# A minibinder against the tryptophan patch of a mitomycin resistance protein

The binder covered a mostly helical surface of the bacterial mitomycin resistance protein, where two adjacent tryptophans lay beside a patch of small nonpolar residues, with charged side chains around the edges.

Target sequence: MLRVSDKRPCRLEDLPNIGKAIAGDLRSVGILNPEQLAEHEPLETFQALEPVMGHRHDPCVLYALMAVAHYLKCGEALPWWKFTTRGKELLQSTRN

The starting binder, with 65 residues and three helices: MKVEELLEYFGADEDDLDELEQALKVLEEAYKNGSYFPDKEEQEEMLKAMKKLIKELKKRRKKKS

Predicted structure:
């Protein structure tokens, strides 16, 4: 179920690259639906997830969030691995 | 599974070989850390398929070079 056309994804799990585990983590920080997720930059959401994810908080989470943000912006469902280069650059900019 | 089907499955083309190798390393690291996309079984299948695709693309690049 996609939001690109008349379809309206109602759940986080309906988004590309978002599974049950990540959707649960997003809900625990107050992000309950795709509209709320779209209100935040991928890096902001990634950083907000660190306390709830602990050891599961790895860079692939950021890449998945970037892919979702791309999807919500223009409707193109890309695999998360297309965002590894940009995501690494974002992570490095926050360290320095 | 044929290379063309693998390319379509990943949304990739033959020029993405270097990106696919980097993605494989990222996917393996995520798997070790318990971050599954979209779930563990599909990620395990994705790892196998991605390794196969990379191997076939390397063969094509080697013959062309």
């Amino acid at each position: 179920m996609l939001r690109v056309s008349d379809k309206r994804p109602c759940r986080l799990e309906d988004l590309p690259n978002i599974g049950k585990a990540i959707a649960g983590d997003l809900r625990s920080v107050g992000i309950l639906n795709p509209e709320q997720l779209a209100e935040h930059e991928p890096l902001e959401t990634f950083q907000a997830l660190e306390p709830v994810m602990g050891h599961r908080h790895d860079p692939c989470v950021l890449y998945a969030l970037m892919a979702v943000a791309h999807y919500l912006k223009c409707g193109e469902a890309l695999p998360w691995w297309k965002f590894t280069t940009r995501g690494k650059e974002l992570l490095q900019s926050t360290r320095n | 599974m044929k290379v063309e089907e693998l390319l379509e499955y990943f949304g990739a083309d033959e020029d993405d070989l270097d990106e696919l190798e980097q993605a494989l390393k990222v996917l393996e690291e995520a798997y070790k850390n318990g971050s599954y996309f979209p779930d563990k079984e599909e990620q395990e299948e994705m790892l196998k398929a991605m390794k196969k695709l990379i191997k076939e693309l390397k063969k094509r690049r080697k013959k062309k070079s």

All structures and binding effects described here, however plausible, were predicted rather than measured. Each mutant was made from, and compared with, the best design so far, called the template. Mutations always refer to the binder, and target residues are marked as such.

## The tryptophan pair and its flanks

The first mutant combined A12W, in the first loop, with A23M in helix 2. Both alanines had rested against target W81. Predicted affinity fell, and the mutant could not be placed reliably on the target. Both replacements were bulkier, so crowding around the tryptophan was a plausible cause.

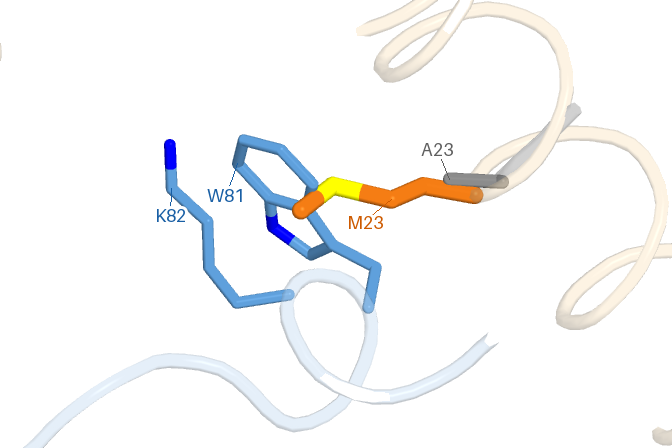
A23M near target W81 and K82, with the old side chain in gray, the new one in orange and target residues in blue. Throughout, dashed lines are the polar contacts of just the one model drawn; the description keeps to bonds found in a majority of the models.

A12I changed the same loop contact, alongside G34L in the second loop and M50L in helix 3. G34 had no lasting partner, and M50 had only grazed target W81. This mutant scored below the template. Its binding position was uncertain, but isoleucine may have been too large, or the second loop may have needed glycine's flexibility.

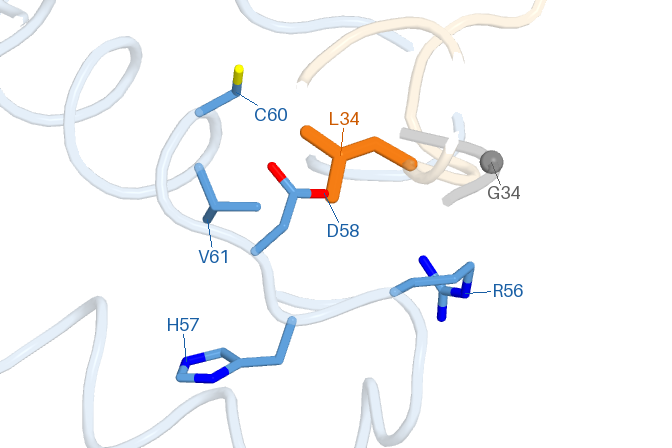
G34L beside target R56, H57, D58, C60 and V61.

D16L replaced a loop aspartate that formed a salt bridge with target K82, while L20Y and L27Y replaced helix 2 leucines lying against target W81 and W80, respectively. The predicted effect was negative. No dependable complex emerged; the lost charge pair and the larger rings could each have contributed.

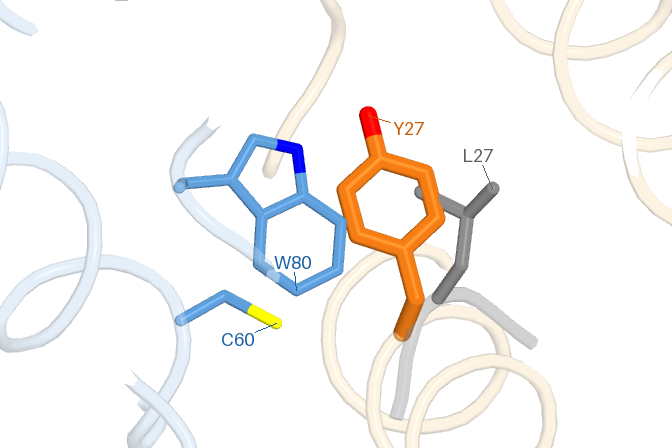
L27Y with target C60 and W80.

L20R and L27I altered those leucines again, and S35T altered a loop serine touching target D58. Predicted binding was weaker, with no clear docking arrangement. Arginine brought charge to a nonpolar contact, while isoleucine and threonine branch close to the backbone and may have fitted less easily.

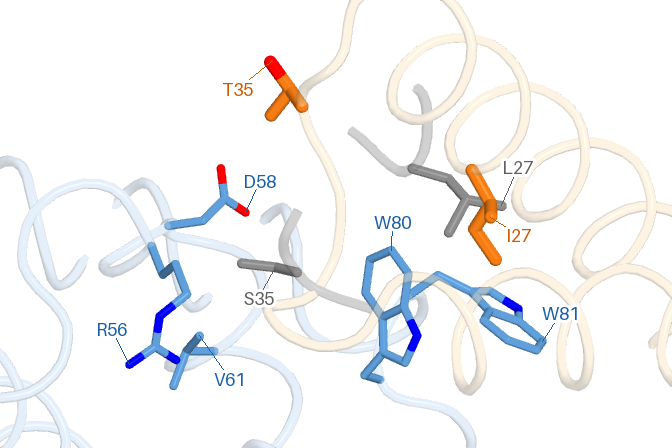
L27I and S35T among target R56, D58, V61, W80 and W81.

F10L shrank a helix 1 residue that leaned on target W81, and P38M replaced a loop proline with no steady partner. Predicted affinity rose, and this mutant became the template. L10 only brushed target P79 and W81, and M38 made no lasting contact. Elsewhere, binder M50 settled against target W81 and binder S35 against target R56, while binder V26 left target T84. A small repositioning may have helped, although neither mutation was tested alone.

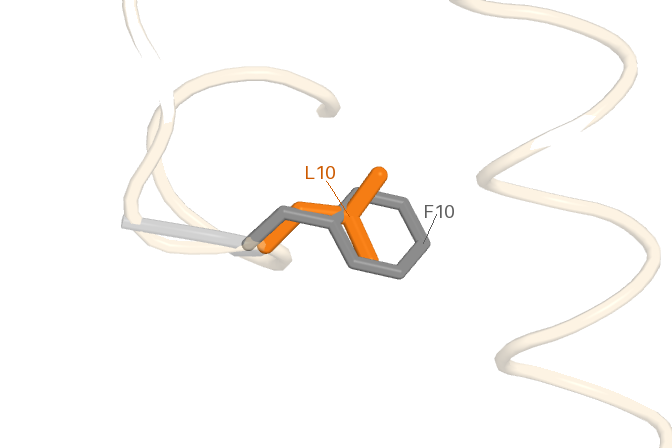
F10L, with no target residue close enough to draw.

L10P, L20P and L27E replaced three helical leucines: the first skimmed target P79 and W81, the second met target W81, and the third met target W80. The combination was computed to be strongly unfavorable, and its placement was unresolved. Proline interrupts helical hydrogen bonding and glutamate is costly to bury, so both fold and interface probably suffered.

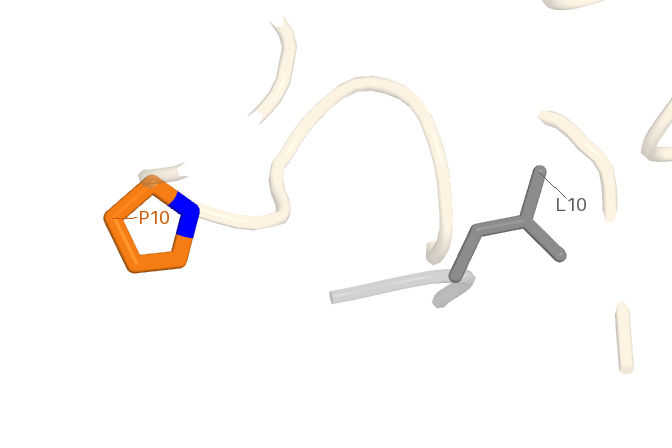
L10P, with no target residue in drawing range.

A23F and M50V changed two residues that sat against target W81. With them came N33Q in helix 2, where asparagine had just reached target H55. Predicted binding was much weaker. No trustworthy complex was available, but phenylalanine may have crowded the tryptophan while valine fell short of it.

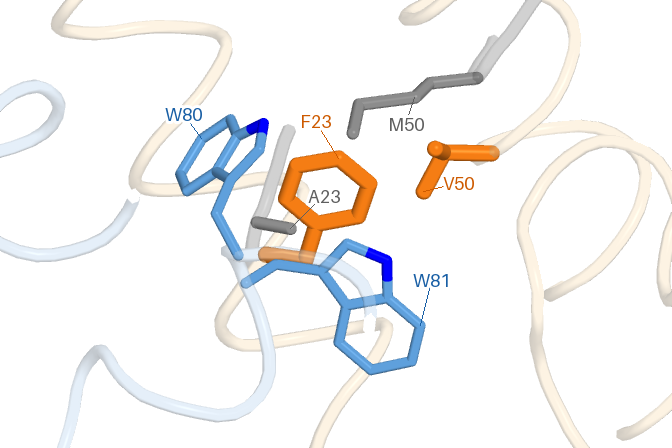
A23F and M50V around target W80 and W81.

## The second loop and the neighboring helices

Y36R replaced a loop tyrosine that grazed target A21, and M46Q replaced a helix 3 methionine resting on target W80. The mutant scored above the template, and both mutations were kept. R36 lay against target A21 and formed a salt bridge with target D25, plus a hydrogen bond involving backbone with target D58. Q46 hydrogen-bonded to target W80.

Nearby, binder S35 traded its packing against target R56 and D58 for a hydrogen bond to that aspartate, and binder F37 reached target V61. Well-matched polar partners probably explained the gain: arginine complements a carboxylate, and glutamine can accept a hydrogen bond from a tryptophan ring NH. Their separate contributions remained unknown.

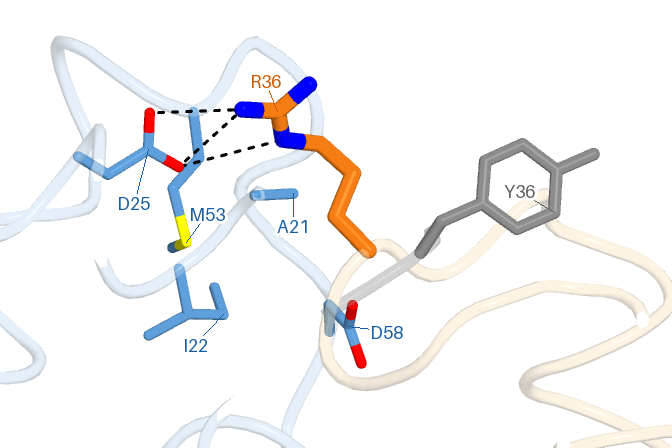
Y36R among target A21, I22, D25, M53 and D58.

V26A trimmed a helix 2 valine that touched target W80. It came with Q22L in the same helix and E41K in helix 3, neither at a steady contact. The predicted effect was positive, and all three were carried forward. A26 lightly touched target C60 and Y63, and L22 skimmed target T84, T85 and K88.

Binder E19 exchanged its salt bridge with target K82 for packing against that residue and hydrogen bonds to the backbone of target T84 and T85. Binder R36 lost its bond to target D58. The smaller alanine may have let helix 2 settle differently, though no mutant isolated it.

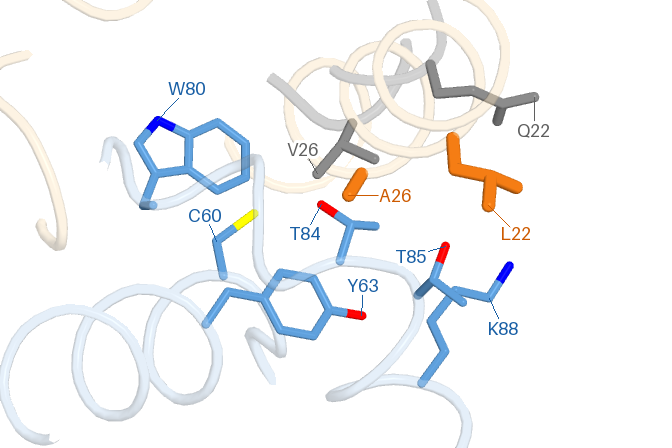
V26A and Q22L with target C60, Y63, W80, T84, T85 and K88.

## The outer surface and the interface loops

M1Q at the amino terminus, E8R in helix 1 and K64R in helix 3 all changed residues without lasting target contacts. Predicted affinity was essentially unchanged, and the template stayed. Binder F37 picked up target I22, but the new side chains remained unengaged, consistent with the neutral result.

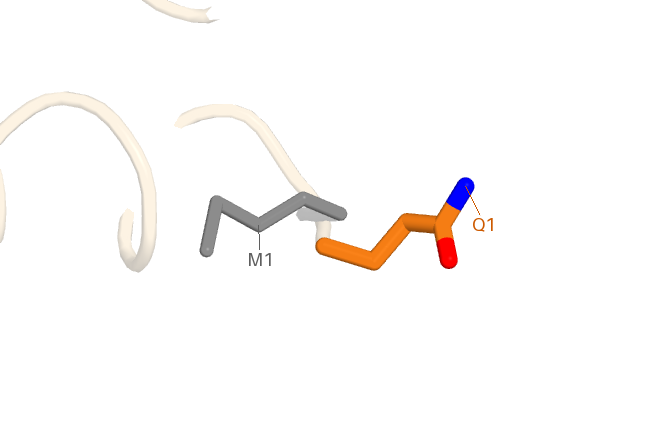
M1Q, with no target residue near enough to show.

L10I changed a residue that by now shared a backbone hydrogen bond with target W81. D13P replaced a loop aspartate grazing target K82, and F37V removed a ring nestled against target C60, V61 and W80. Predicted affinity fell sharply, leaving no reliable binding geometry. Valine probably could not fill the ring's space, although the other mutations might also have distorted the backbone around the first loop.

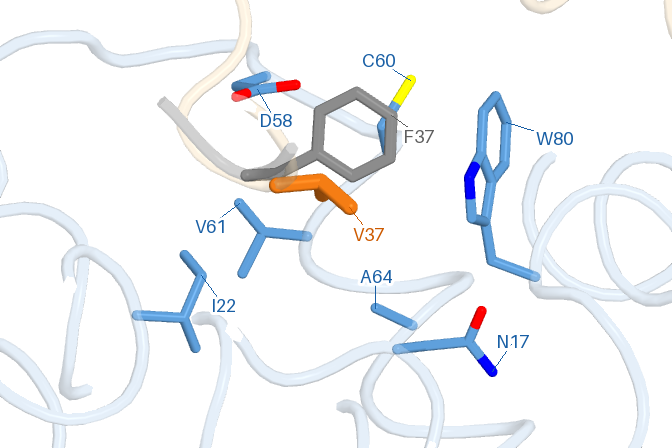
F37V amid target N17, I22, D58, C60, V61, A64 and W80.

E44R and E45R reversed two charges in helix 3, and S65Q changed the carboxy-terminal residue. None of the original residues held a steady target contact. The set was computed to be favorable and joined the template. The replacements found no steady partners either, so contacts did not explain the gain.

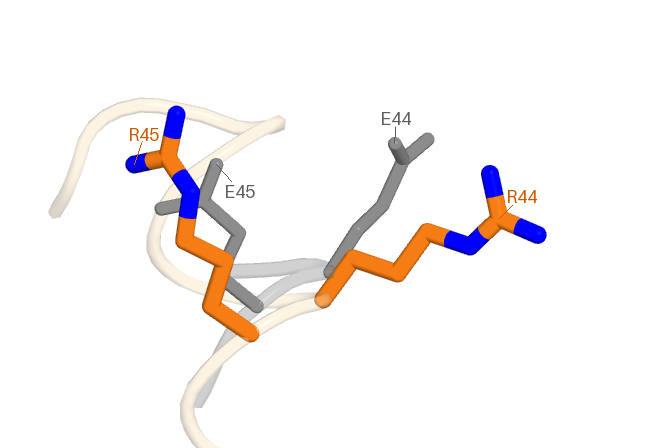
E44R and E45R, with no target residue close enough to draw.

L24F and Y31F in helix 2, with E42R in helix 3, likewise changed positions outside the interface. This mutant scored below the template. The new residues stayed clear of the target, but binder A30 lost target C60 and binder M38 lost target W80, while binder A23 gained target W80 and binder F37 gained target A64. Altered packing within the binder may have shifted its binding face.

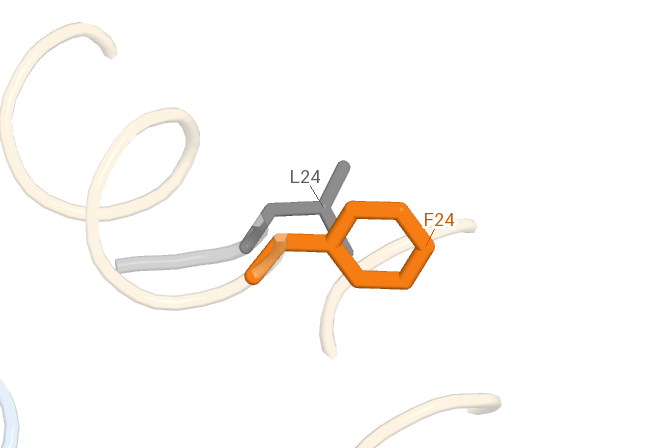
L24F, with no target residue in drawing range.

## The helix 2 face and its supporting scaffold

D16W and L20R replaced two residues touching target W81, the aspartate also pairing with target K82. A26L enlarged the alanine that brushed target C60 and Y63. The predicted effect was strongly negative, and the complex was poorly defined. Possible causes included the lost salt bridge, crowding at binder position 26, and charge at binder position 20, where arginine had already accompanied a decline.

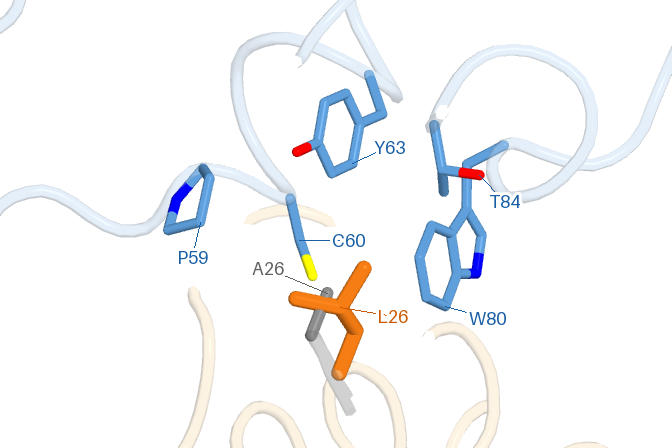
A26L near target P59, C60, Y63, W80 and T84.

L6A and E8R changed two helix 1 residues with no stable target partners. Predicted binding was weaker. Neither replacement engaged the target; binder L10 and L22 packed against target W81 and T84, respectively, while binder A30 lost target C60. Since E8R had appeared in a neutral mutant, lost internal support from L6 seemed the likelier, though unproven, cause.

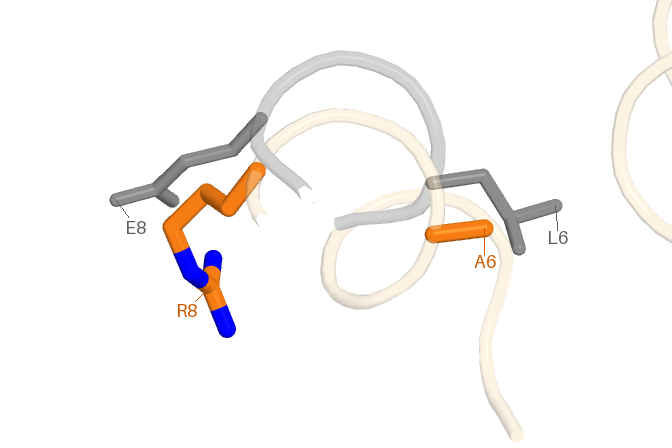
L6A and E8R, with no target residue near enough to show.

K32R in helix 2 and K51R in helix 3 exchanged lysines that had no regular contact with the target. The mutant scored about level with the template and was not kept. Both arginines preserved the charge and stayed off the interface, which probably explained the result.

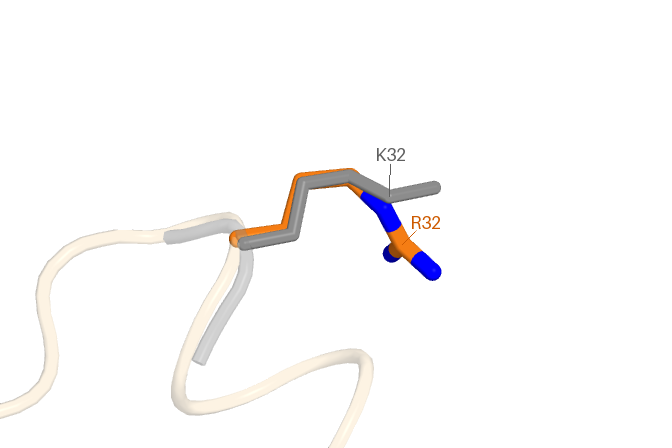
K32R, with no target residue close enough to draw.

A23I and A30I enlarged helix 2 alanines lying against target W81 and C60, respectively, while Q46E changed the hydrogen-bond partner of target W80. Predicted affinity fell steeply. The new contacts could not be established, but the isoleucines may have held the helix away, and glutamate placed a charge beside a largely nonpolar ring.

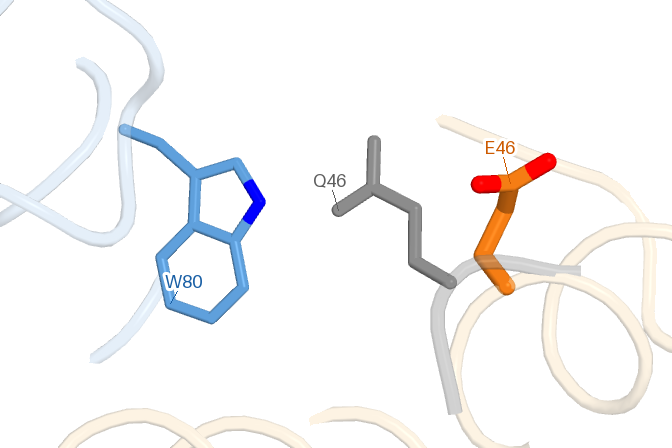
Q46E beside target W80.

A30R replaced the alanine against target C60, F37M the ring against target C60, V61 and W80, and M50V the methionine spanning both target tryptophans. This mutant scored far below the template and had no convincing placement. Arginine was plausibly too large, while the other two mutations may have left nonpolar surface uncovered.

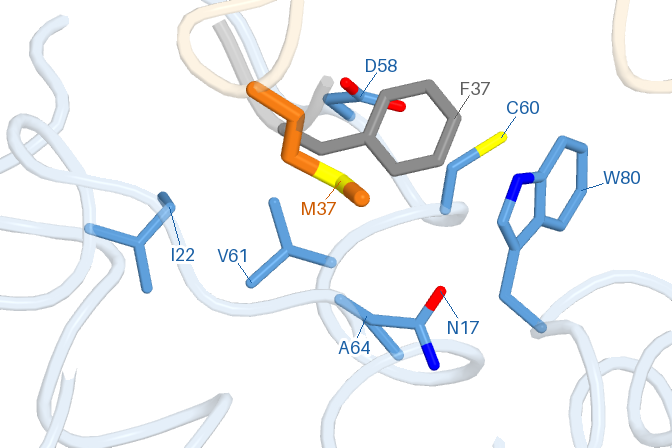
F37M amid target N17, I22, D58, C60, V61, A64 and W80.

## The whole interface

The best design carried F10L, Q22L, V26A, Y36R, P38M, E41K, E44R, E45R, M46Q and S65Q. Its predicted binding was far stronger than that of the starting binder, and its interface was modelled with confidence.

Its sequence: MKVEELLEYLGADEDDLDELELALKALEEAYKNGSRFMDKKEQRRQLKAMKKLIKELKKRRKKKQ

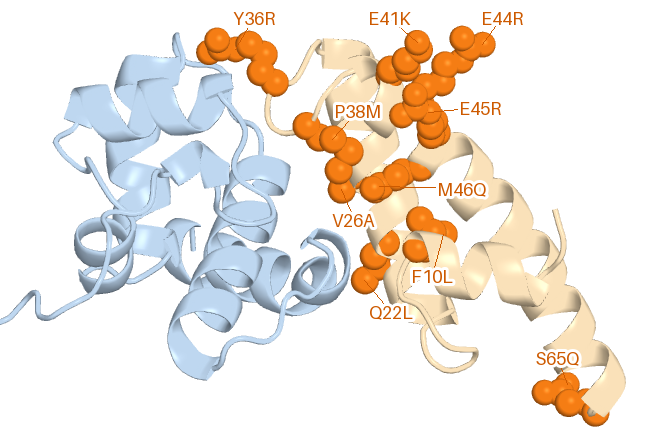
The final complex, with the target in pale blue, the binder in pale orange and side chains that differ from the start as orange spheres.

The predictions favored a close nonpolar cover over target W80 and W81, supplied by binder L20, L27, M38 and M50, with the aromatic F37 extending it to target C60 and V61. Small side chains suited binder positions 12, 23, 26 and 30. Polar partners surrounded this core: binder D16 and R36 formed salt bridges with target K82 and D25, binder S35 and Q46 hydrogen-bonded to target D58 and W80, and binder E19 reached the backbone of target T84 and T85.

Because mutations came in groups, each positional preference remained an inference. Taken together, the predictions argued against enlarging the contact alanines, shrinking F37 or M50, removing the charge of D16, adding charge against the tryptophans, or putting proline into the binder's helices.